The target is a bacterial protein of the DUF1841 family, or possibly one domain of it: MSDSKKRNPQKPYKGVSSALVEGEHSPALQAVLLEAVDNQIAHLNPPEVKATFDRLRSEGFSEEDARRLIGAILVSEVFDILKNDEPYNEARYVAALNRLPKMPWD

The starting design is a 71-residue helical minibinder: NKKEEEEEEIERLIERFFKIGEKGKSRLFKYLAKLFNKDEIKRLLKALMEDEDGDEFKKIMKKIIEEEEKQ

In silico complex, binder last:
Amino acid sequence: MSDSKKRNPQKPYKGVSSALVEGEHSPALQAVLLEAVDNQIAHLNPPEVKATFDRLRSEGFSEEDARRLIGAILVSEVFDILKNDEPYNEARYVAALNRLPKMPWD
Amino acid sequence: NKKEEEEEEIERLIERFFKIGEKGKSRLFKYLAKLFNKDEIKRLLKALMEDEDGDEFKKIMKKIIEEEEKQ
Repeated sequence: MSDSKKRNPQKPYKGVSSALVEGEHSPALQAVLLEAVDNQIAHLNPPEVKATFDRLRSEGFSEEDARRLIGAILVSEVFDILKNDEPYNEARYVAALNRLPKMPWD
Repeated sequence: NKKEEEEEEIERLIERFFKIGEKGKSRLFKYLAKLFNKDEIKRLLKALMEDEDGDEFKKIMKKIIEEEEKQ
């Protein structure tokens, strides 16, 4: 079977999300995103965030790595709201969480 | 200095944004509030505007604030 060579070149536009996962930038941005992830988990809002955290932990990701992966999805949603004038879309957020550790730009 | 002036500009933009949000007139505030509390929104917007791509986010924020202030 041939593998797929197609890549969506528009995925690199999410550089802030990728840099956040890699831990390269802005400690202030990382801190607020991780705090928001923790609050979403604690309040089950949406409940899929805690479910995803628990699943990633069971798959062998550390607590910190699981939080960073979820935080990268969160900042991707922020980017859509700010740059694309789109409302928060919970279904899209949940769909992206379910695909973790695979990122939307992969 | 230049860094202090940039920080003051960002703080003023955030203050204007929160005034609109407190009046219930900001769609952006309502969207962000689904994901973040008020302290987190302030910190998020500050961090984005101060980032390497921050000039773009500052332009977006100015446009939104100006549009919403006219409502």

The site on the target is largely a hydrophobic surface built from two helical stretches. One supplies Ala28, Leu29, Val32, Leu33 and Ala36, with acidic Glu35 alongside. The other supplies Leu74, Val78, Phe79, Ile81 and Leu82, then runs into a loop bearing Asp85, Glu86, Pro87 and Tyr88. Every structure and outcome below is computed, and none has been checked by experiment.

The first mutant changes the binder's glutamate 40 to tyrosine, leucine 45 to tryptophan, alanine 47 to valine and leucine 48 to tryptophan. It is worth a look, because it severely impairs predicted binding. No reliable complex emerges. In the starting design, binder Ala47 and Leu48 both rest on target Leu29, so enlarging several side chains along this helix plausibly crowds the interface.

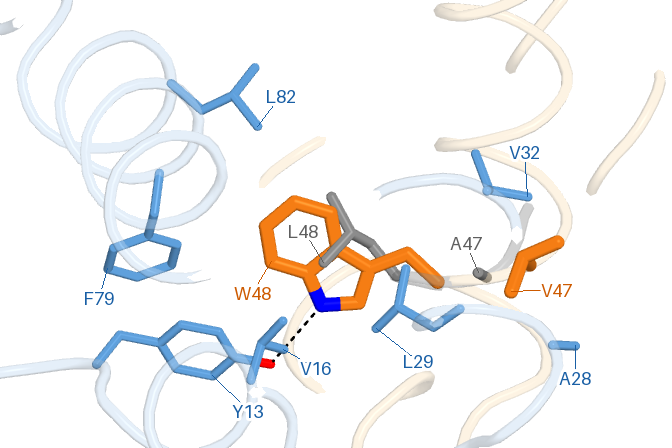
Binder leucine 48 to tryptophan and alanine 47 to valine near target Ala28 and Leu29, with old side chains gray, new ones orange and target residues blue. Here and below, any dashes link polar atoms that lie close in one sampled model; the text goes by what most predictions agree on, which may be fewer bonds.

With asparagine 1 to serine and glutamate 40 to glutamine, the binder is predicted to grip the target better. Position 1 makes no steady contact. Binder Glu40 packs on target Val32 and Ala36 and hydrogen-bonds to Asn39, but also holds a negative charge near Glu35. Gln40 only brushes these residues, so relief of repulsion is the likeliest source of the gain. This becomes the working design.

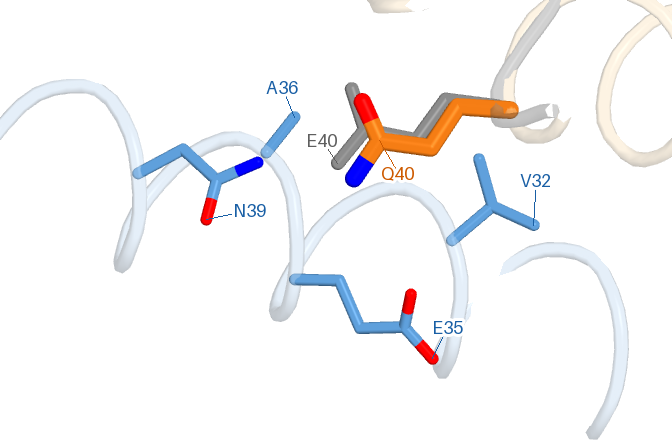
Binder glutamate 40 to glutamine beside target Val32, Glu35, Ala36 and Asn39.

Next come leucine 44 to histidine, aspartate 53 to alanine, glutamate 56 to alanine and phenylalanine 57 to isoleucine; relative to the working design, predicted binding deteriorates. The pose shifts. Binder His44 hydrogen-bonds to target Glu35 but gives up the leucine's contact with Val78, and Ile57 loses the phenylalanine's hold on target Phe79 and Leu82. The new polar bond apparently cannot repay the lost hydrophobic packing.

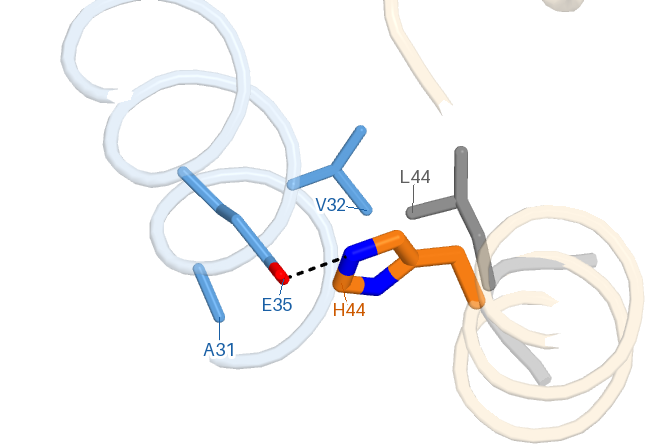
Binder leucine 44 to histidine near target Val32 and Glu35, with the old binder overlaid on the new pose.

The binder is altered by leucine 28 to phenylalanine, arginine 43 to tyrosine, aspartate 53 to glutamate and isoleucine 60 to leucine. Its modelled grip is thereby loosened. Binder Phe28 spreads from target Leu82 onto Ile81 and Asp85, and Leu60 also reaches Leu82. However, Tyr43 keeps only the arginine's packing on target Val32 and forfeits its salt bridge to Glu35, which may outweigh the added contact.

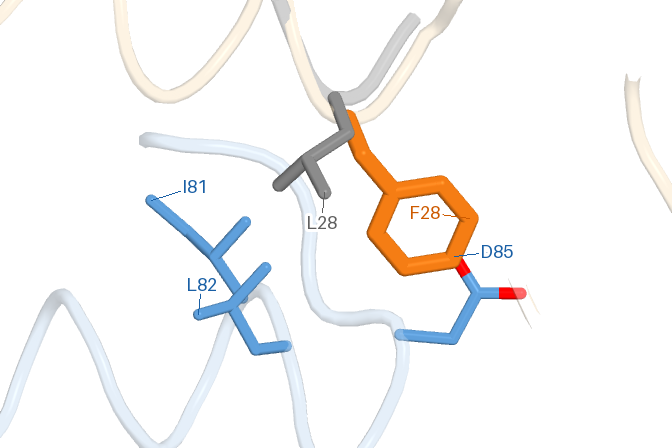
Binder leucine 28 to phenylalanine beside target Ile81, Leu82 and Asp85.

The predicted affinity of the mutant with leucine 28 to tyrosine, glutamine 40 to asparagine, leucine 44 to proline and phenylalanine 57 to arginine comes out far behind the working design. Its placement is too uncertain to interpret. Proline probably disrupts the binder's third helix, and arginine brings charge to a position that faces hydrophobic Phe79 and Leu82 on the target.

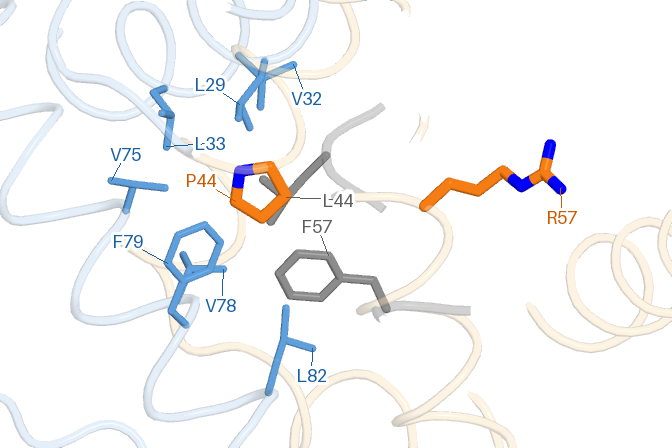
Binder phenylalanine 57 to arginine and leucine 44 to proline, overlaid on the earlier pose near target Val78, Phe79 and Leu82.

Pairing tyrosine 31 to phenylalanine with arginine 43 to tryptophan is worth a look, because it sharply impairs predicted binding. There is no dependable pose. Binder Tyr31 normally lies against target Ile81, Glu86 and Pro87, and phenylalanine removes only its hydroxyl, while tryptophan at 43 cannot pair with the charge of target Glu35. Either change could be responsible.

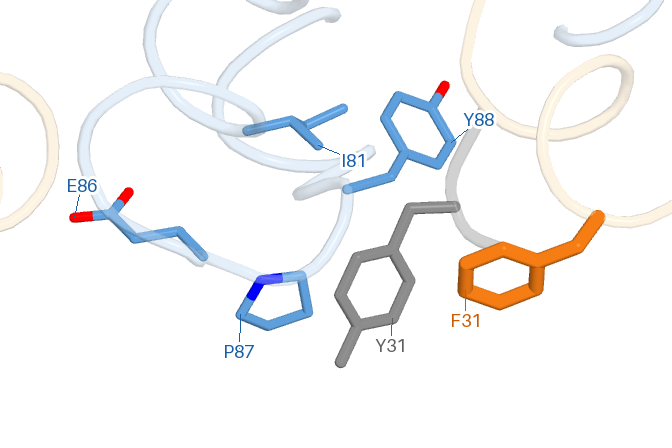
Binder tyrosine 31 to phenylalanine, overlaid on the earlier pose near target Ile81, Glu86 and Pro87.

With tyrosine 31 to phenylalanine, phenylalanine 36 to leucine, glutamate 56 to glutamine and phenylalanine 57 to methionine, the binder is expected to grip far worse. Again the complex is uncertain. Binder Phe36 ordinarily spans both target helices, from Leu33 and Ala36 to Leu74 and Val78, and leucine may be too small for that job. The recurrence of Phe31 also casts some suspicion on losing the hydroxyl.

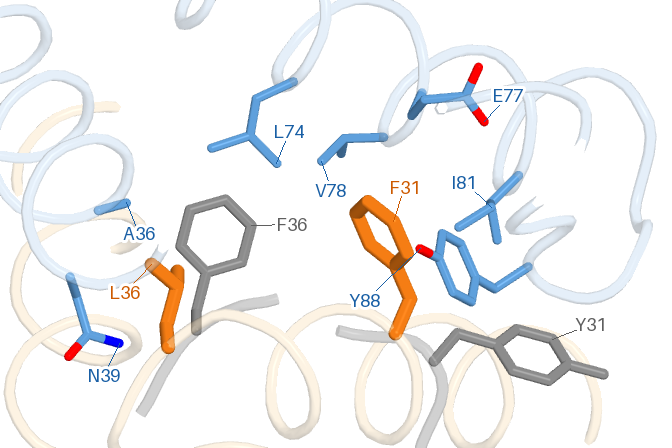
Binder tyrosine 31 to phenylalanine and phenylalanine 36 to leucine, with target Ala36, Leu74, Val78 and Ile81.

Next are glutamate 52 to lysine and phenylalanine 57 to tryptophan; relative to the working design, predicted binding persists essentially unchanged. Binder Trp57 keeps target Phe79 and Leu82 and adds Lys83, while Lys52 reaches target Glu24. A larger aromatic ring seems tolerated here, but the pair offers no clear advantage and is not carried forward.

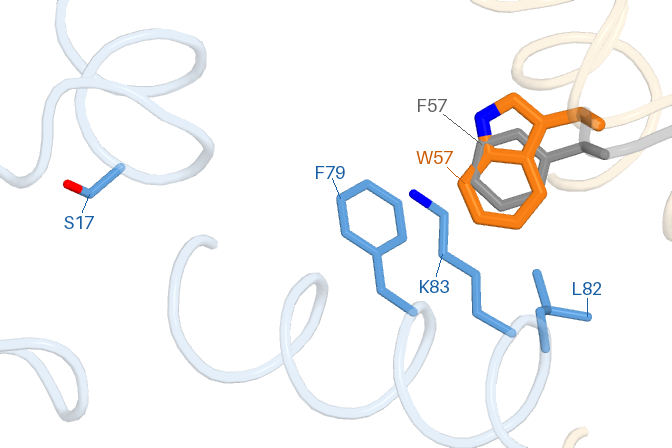
Binder phenylalanine 57 to tryptophan beside target Phe79, Leu82 and Lys83.

The binder is altered by leucine 35 to phenylalanine and glutamate 56 to tyrosine. Its computed grip is thereby greatly loosened. Binder Phe35 retains target Leu74 and Tyr88 and adds Tyr93, and Tyr56 settles on target Lys83. Elsewhere, binder Tyr31 loses target Glu86 and binder Ile60 loses Lys83. These modest changes do not explain so large a drop.

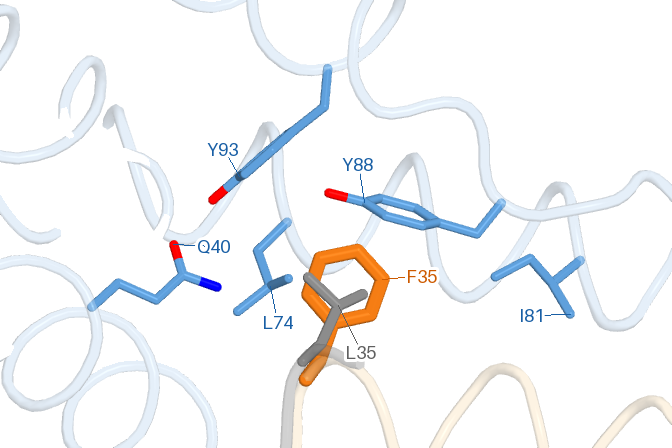
Binder leucine 35 to phenylalanine among target Leu74, Tyr88 and Tyr93.

Set against the working design, the predicted affinity of the mutant with leucine 35 to aspartate and glutamate 56 to phenylalanine comes out far behind. No trustworthy pose results. Burying a carboxylate against target Leu74 and Tyr88 should be costly, although this mutant also shares an aromatic residue at 56 with the previous one.

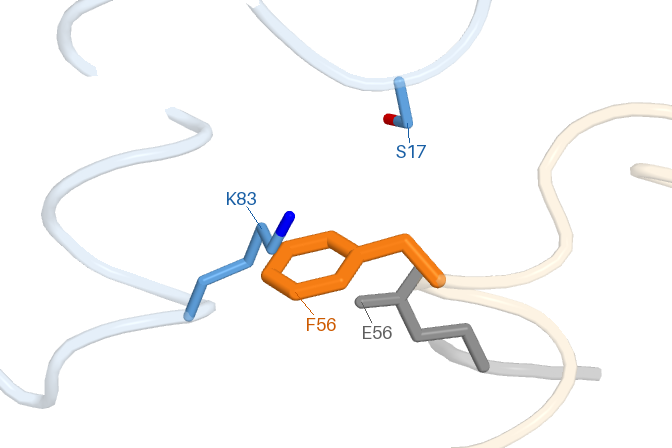
Binder glutamate 56 to phenylalanine, overlaid on the earlier pose near target Ser17 and Lys83.

Combining tyrosine 31 to serine, phenylalanine 36 to leucine, aspartate 51 to phenylalanine and glutamate 56 to proline is worth a look, because it impairs predicted binding. Binder Ser31 hydrogen-bonds to the backbone of target Tyr88, and Phe51 finds new packing that includes target Val16 and Leu20. But binder Leu36 merely grazes target Ala36, suggesting that peripheral gains cannot replace the ring bridging the two helices.

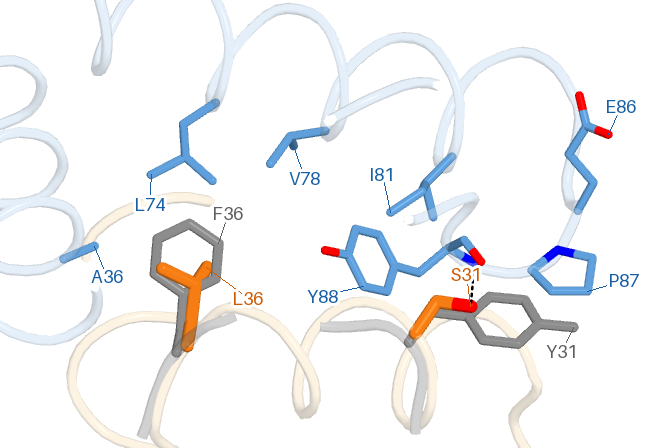
Binder tyrosine 31 to serine and phenylalanine 36 to leucine, with target Ala36, Leu74, Ile81 and Tyr88.

With tyrosine 31 to methionine and glutamine 40 to methionine, the binder is predicted to grip worse. Binder Met31 keeps target Ile81 and Pro87 but loses Glu86, and Met40 packs against target Glu35 and Ala36. A flexible chain may cover the target's loop less well than a flat ring, though the two mutations cannot be separated.

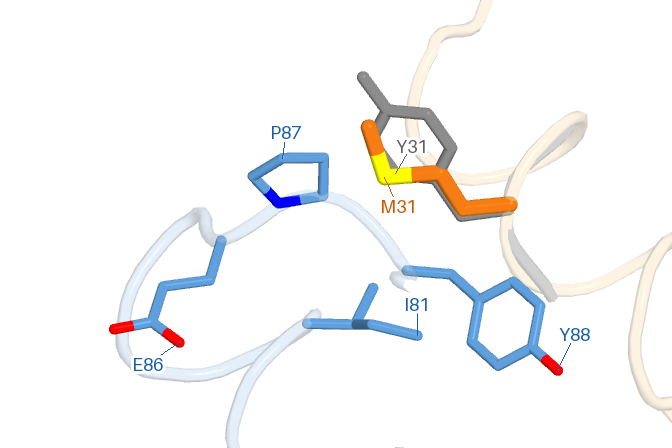
Binder tyrosine 31 to methionine beside target Ile81, Glu86 and Pro87.

Next come phenylalanine 17 to leucine, tyrosine 31 to tryptophan, alanine 33 to serine and aspartate 53 to histidine; relative to the working design, predicted binding improves. Only position 31 touches the target steadily. Binder Trp31 retains target Ile81, Glu86 and Pro87 and extends to Asp85. Its broad ring, which like tyrosine carries a polar group, plausibly suits this partly acidic surface, but the other mutations may contribute. All four enter the working design.

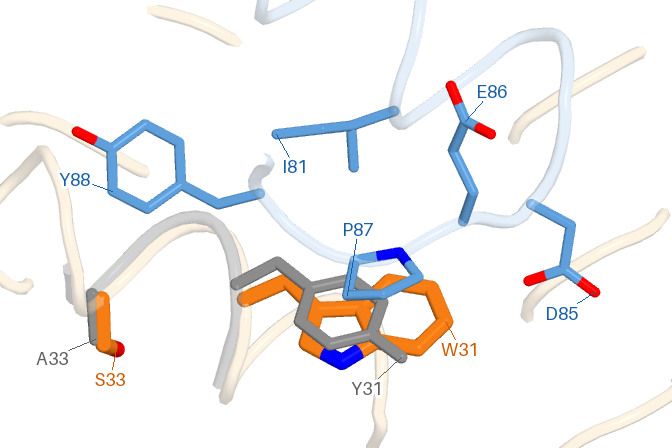
Binder tyrosine 31 to tryptophan and alanine 33 to serine, with target Ile81, Asp85, Glu86 and Pro87.

The binder is altered by lysine 34 to arginine, arginine 43 to valine, leucine 44 to isoleucine and phenylalanine 57 to leucine. Its modelled grip is thereby loosened. Binder Arg34 still lies on target Tyr88, but Val43 cannot form the salt bridge to target Glu35. Binder Ile44 trades target Val78 for Leu29 and Leu33, and Leu57 loses target Phe79. Several of these losses may add up.

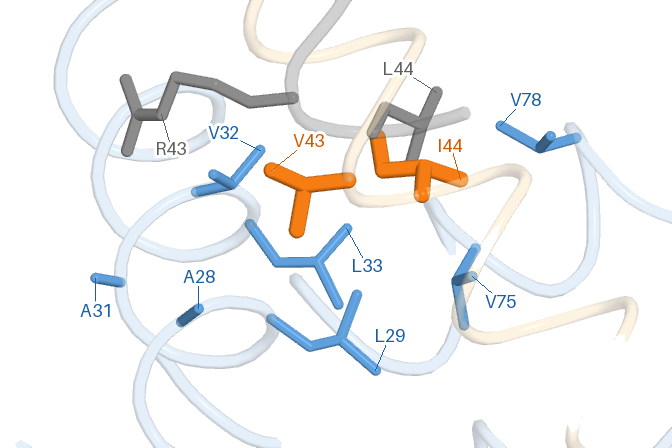
Binder leucine 44 to isoleucine and arginine 43 to valine, with target Ala28, Leu29, Val32 and Val78.

The predicted affinity of the mutant with glycine 21 to alanine, lysine 38 to alanine, lysine 58 to isoleucine and methionine 61 to isoleucine comes out ahead of the working design. Contacts do not explain this: binder position 61 only skims target Leu82 before and after, and the others make no steady contact. Alanine favors helices more than glycine does, so a steadier fold is one possibility. The working design takes all four mutations.

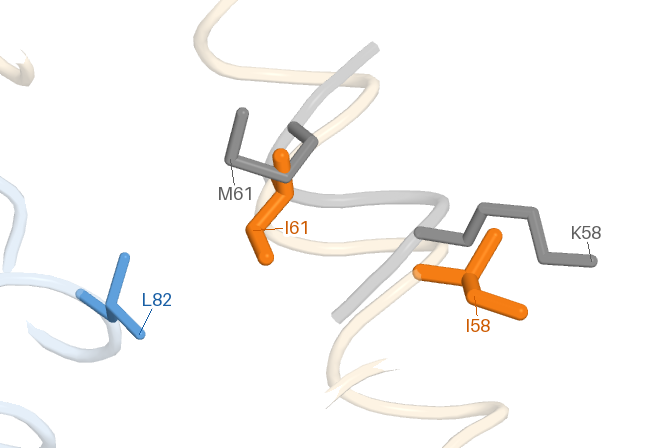
Binder methionine 61 to isoleucine and lysine 58 to isoleucine, with target Leu82.

The set of arginine 27 to lysine, leucine 28 to arginine, tryptophan 31 to tyrosine and phenylalanine 36 to methionine is worth a look, because it impairs predicted binding. Binder Arg28 takes over the salt bridge to target Asp85 from position 27 and hydrogen-bonds to the backbone of target Ile81 and Leu82. Yet binder Tyr31 no longer reaches target Asp85, and Met36 loses target Leu33 and Val78. Reduced aromatic packing may outweigh the new polar bonds.

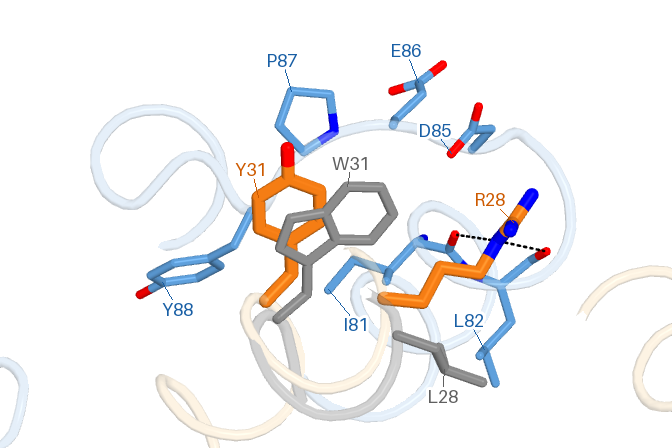
Binder tryptophan 31 to tyrosine and leucine 28 to arginine beside target Ile81, Leu82 and Asp85.

With tryptophan 31 to isoleucine and leucine 35 to tryptophan, the binder is expected to grip far worse. Binder Trp35 reaches widely, adding target Glu77, Val78 and Ile81 among others. Binder Ile31, however, keeps only target Ile81 and abandons the loop. Lost loop coverage or excess bulk at 35 could each account for the result.

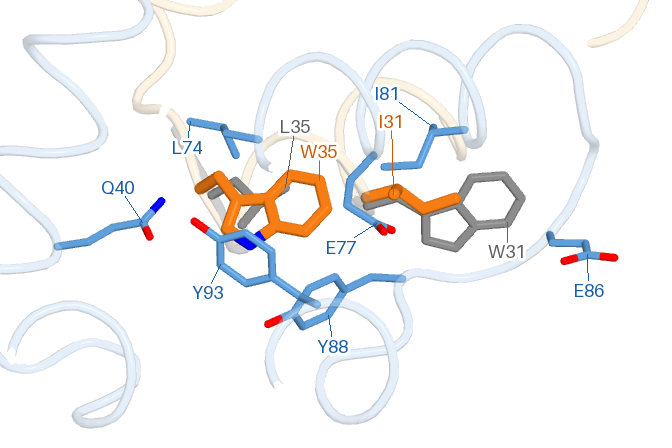
Binder leucine 35 to tryptophan and tryptophan 31 to isoleucine, with target Leu74, Glu77, Ile81 and Tyr88.

The best design overall combines the mutation sets that introduce Gln40, Trp31 and Ala21. It has a confidently modelled interface and is predicted to bind far better than the start: SKKEEEEEEIERLIERLFKIAEKGKSRLFKWLSKLFNADQIKRLLKALMEDEHGDEFIKIIKKIIEEEEKQ

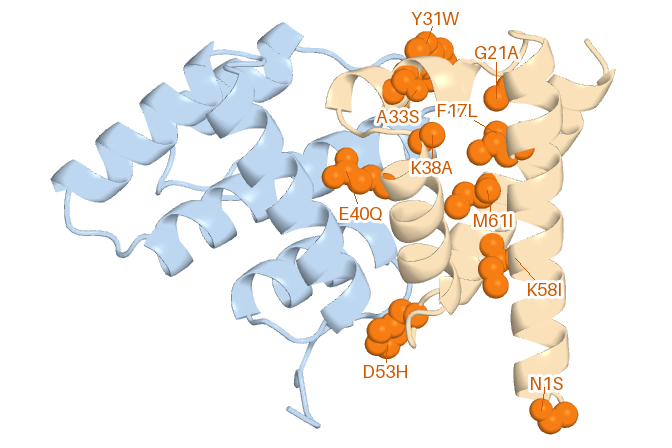
The final complex, with the target pale blue, the binder pale orange and side chains that differ from the start as orange spheres.

Because the mutations come in groups, the preferences at single positions are inferences. The predictions favor a broad aromatic residue at binder position 31, best seen with tryptophan, covering target Ile81 and the Asp85 to Pro87 loop. They favor phenylalanine at binder 36 to span the target helices, and phenylalanine or tryptophan at 57 against target Phe79 and Leu82. Leucines at binder 28, 35, 44 and 48, with a small alanine at 47, complete the hydrophobic face. At the acidic edges, they favor binder Arg43 and neutral Gln40 near target Glu35, and binder Arg27 beside target Asp85.

The predictions disfavor mutants that shrink the aromatic anchors, add bulk at binder 35, 47 or 48, place charge against the hydrophobic surface, put proline in a contacting helix or give up the salt bridge to target Glu35. Extra contacts alone do not reliably improve predicted binding.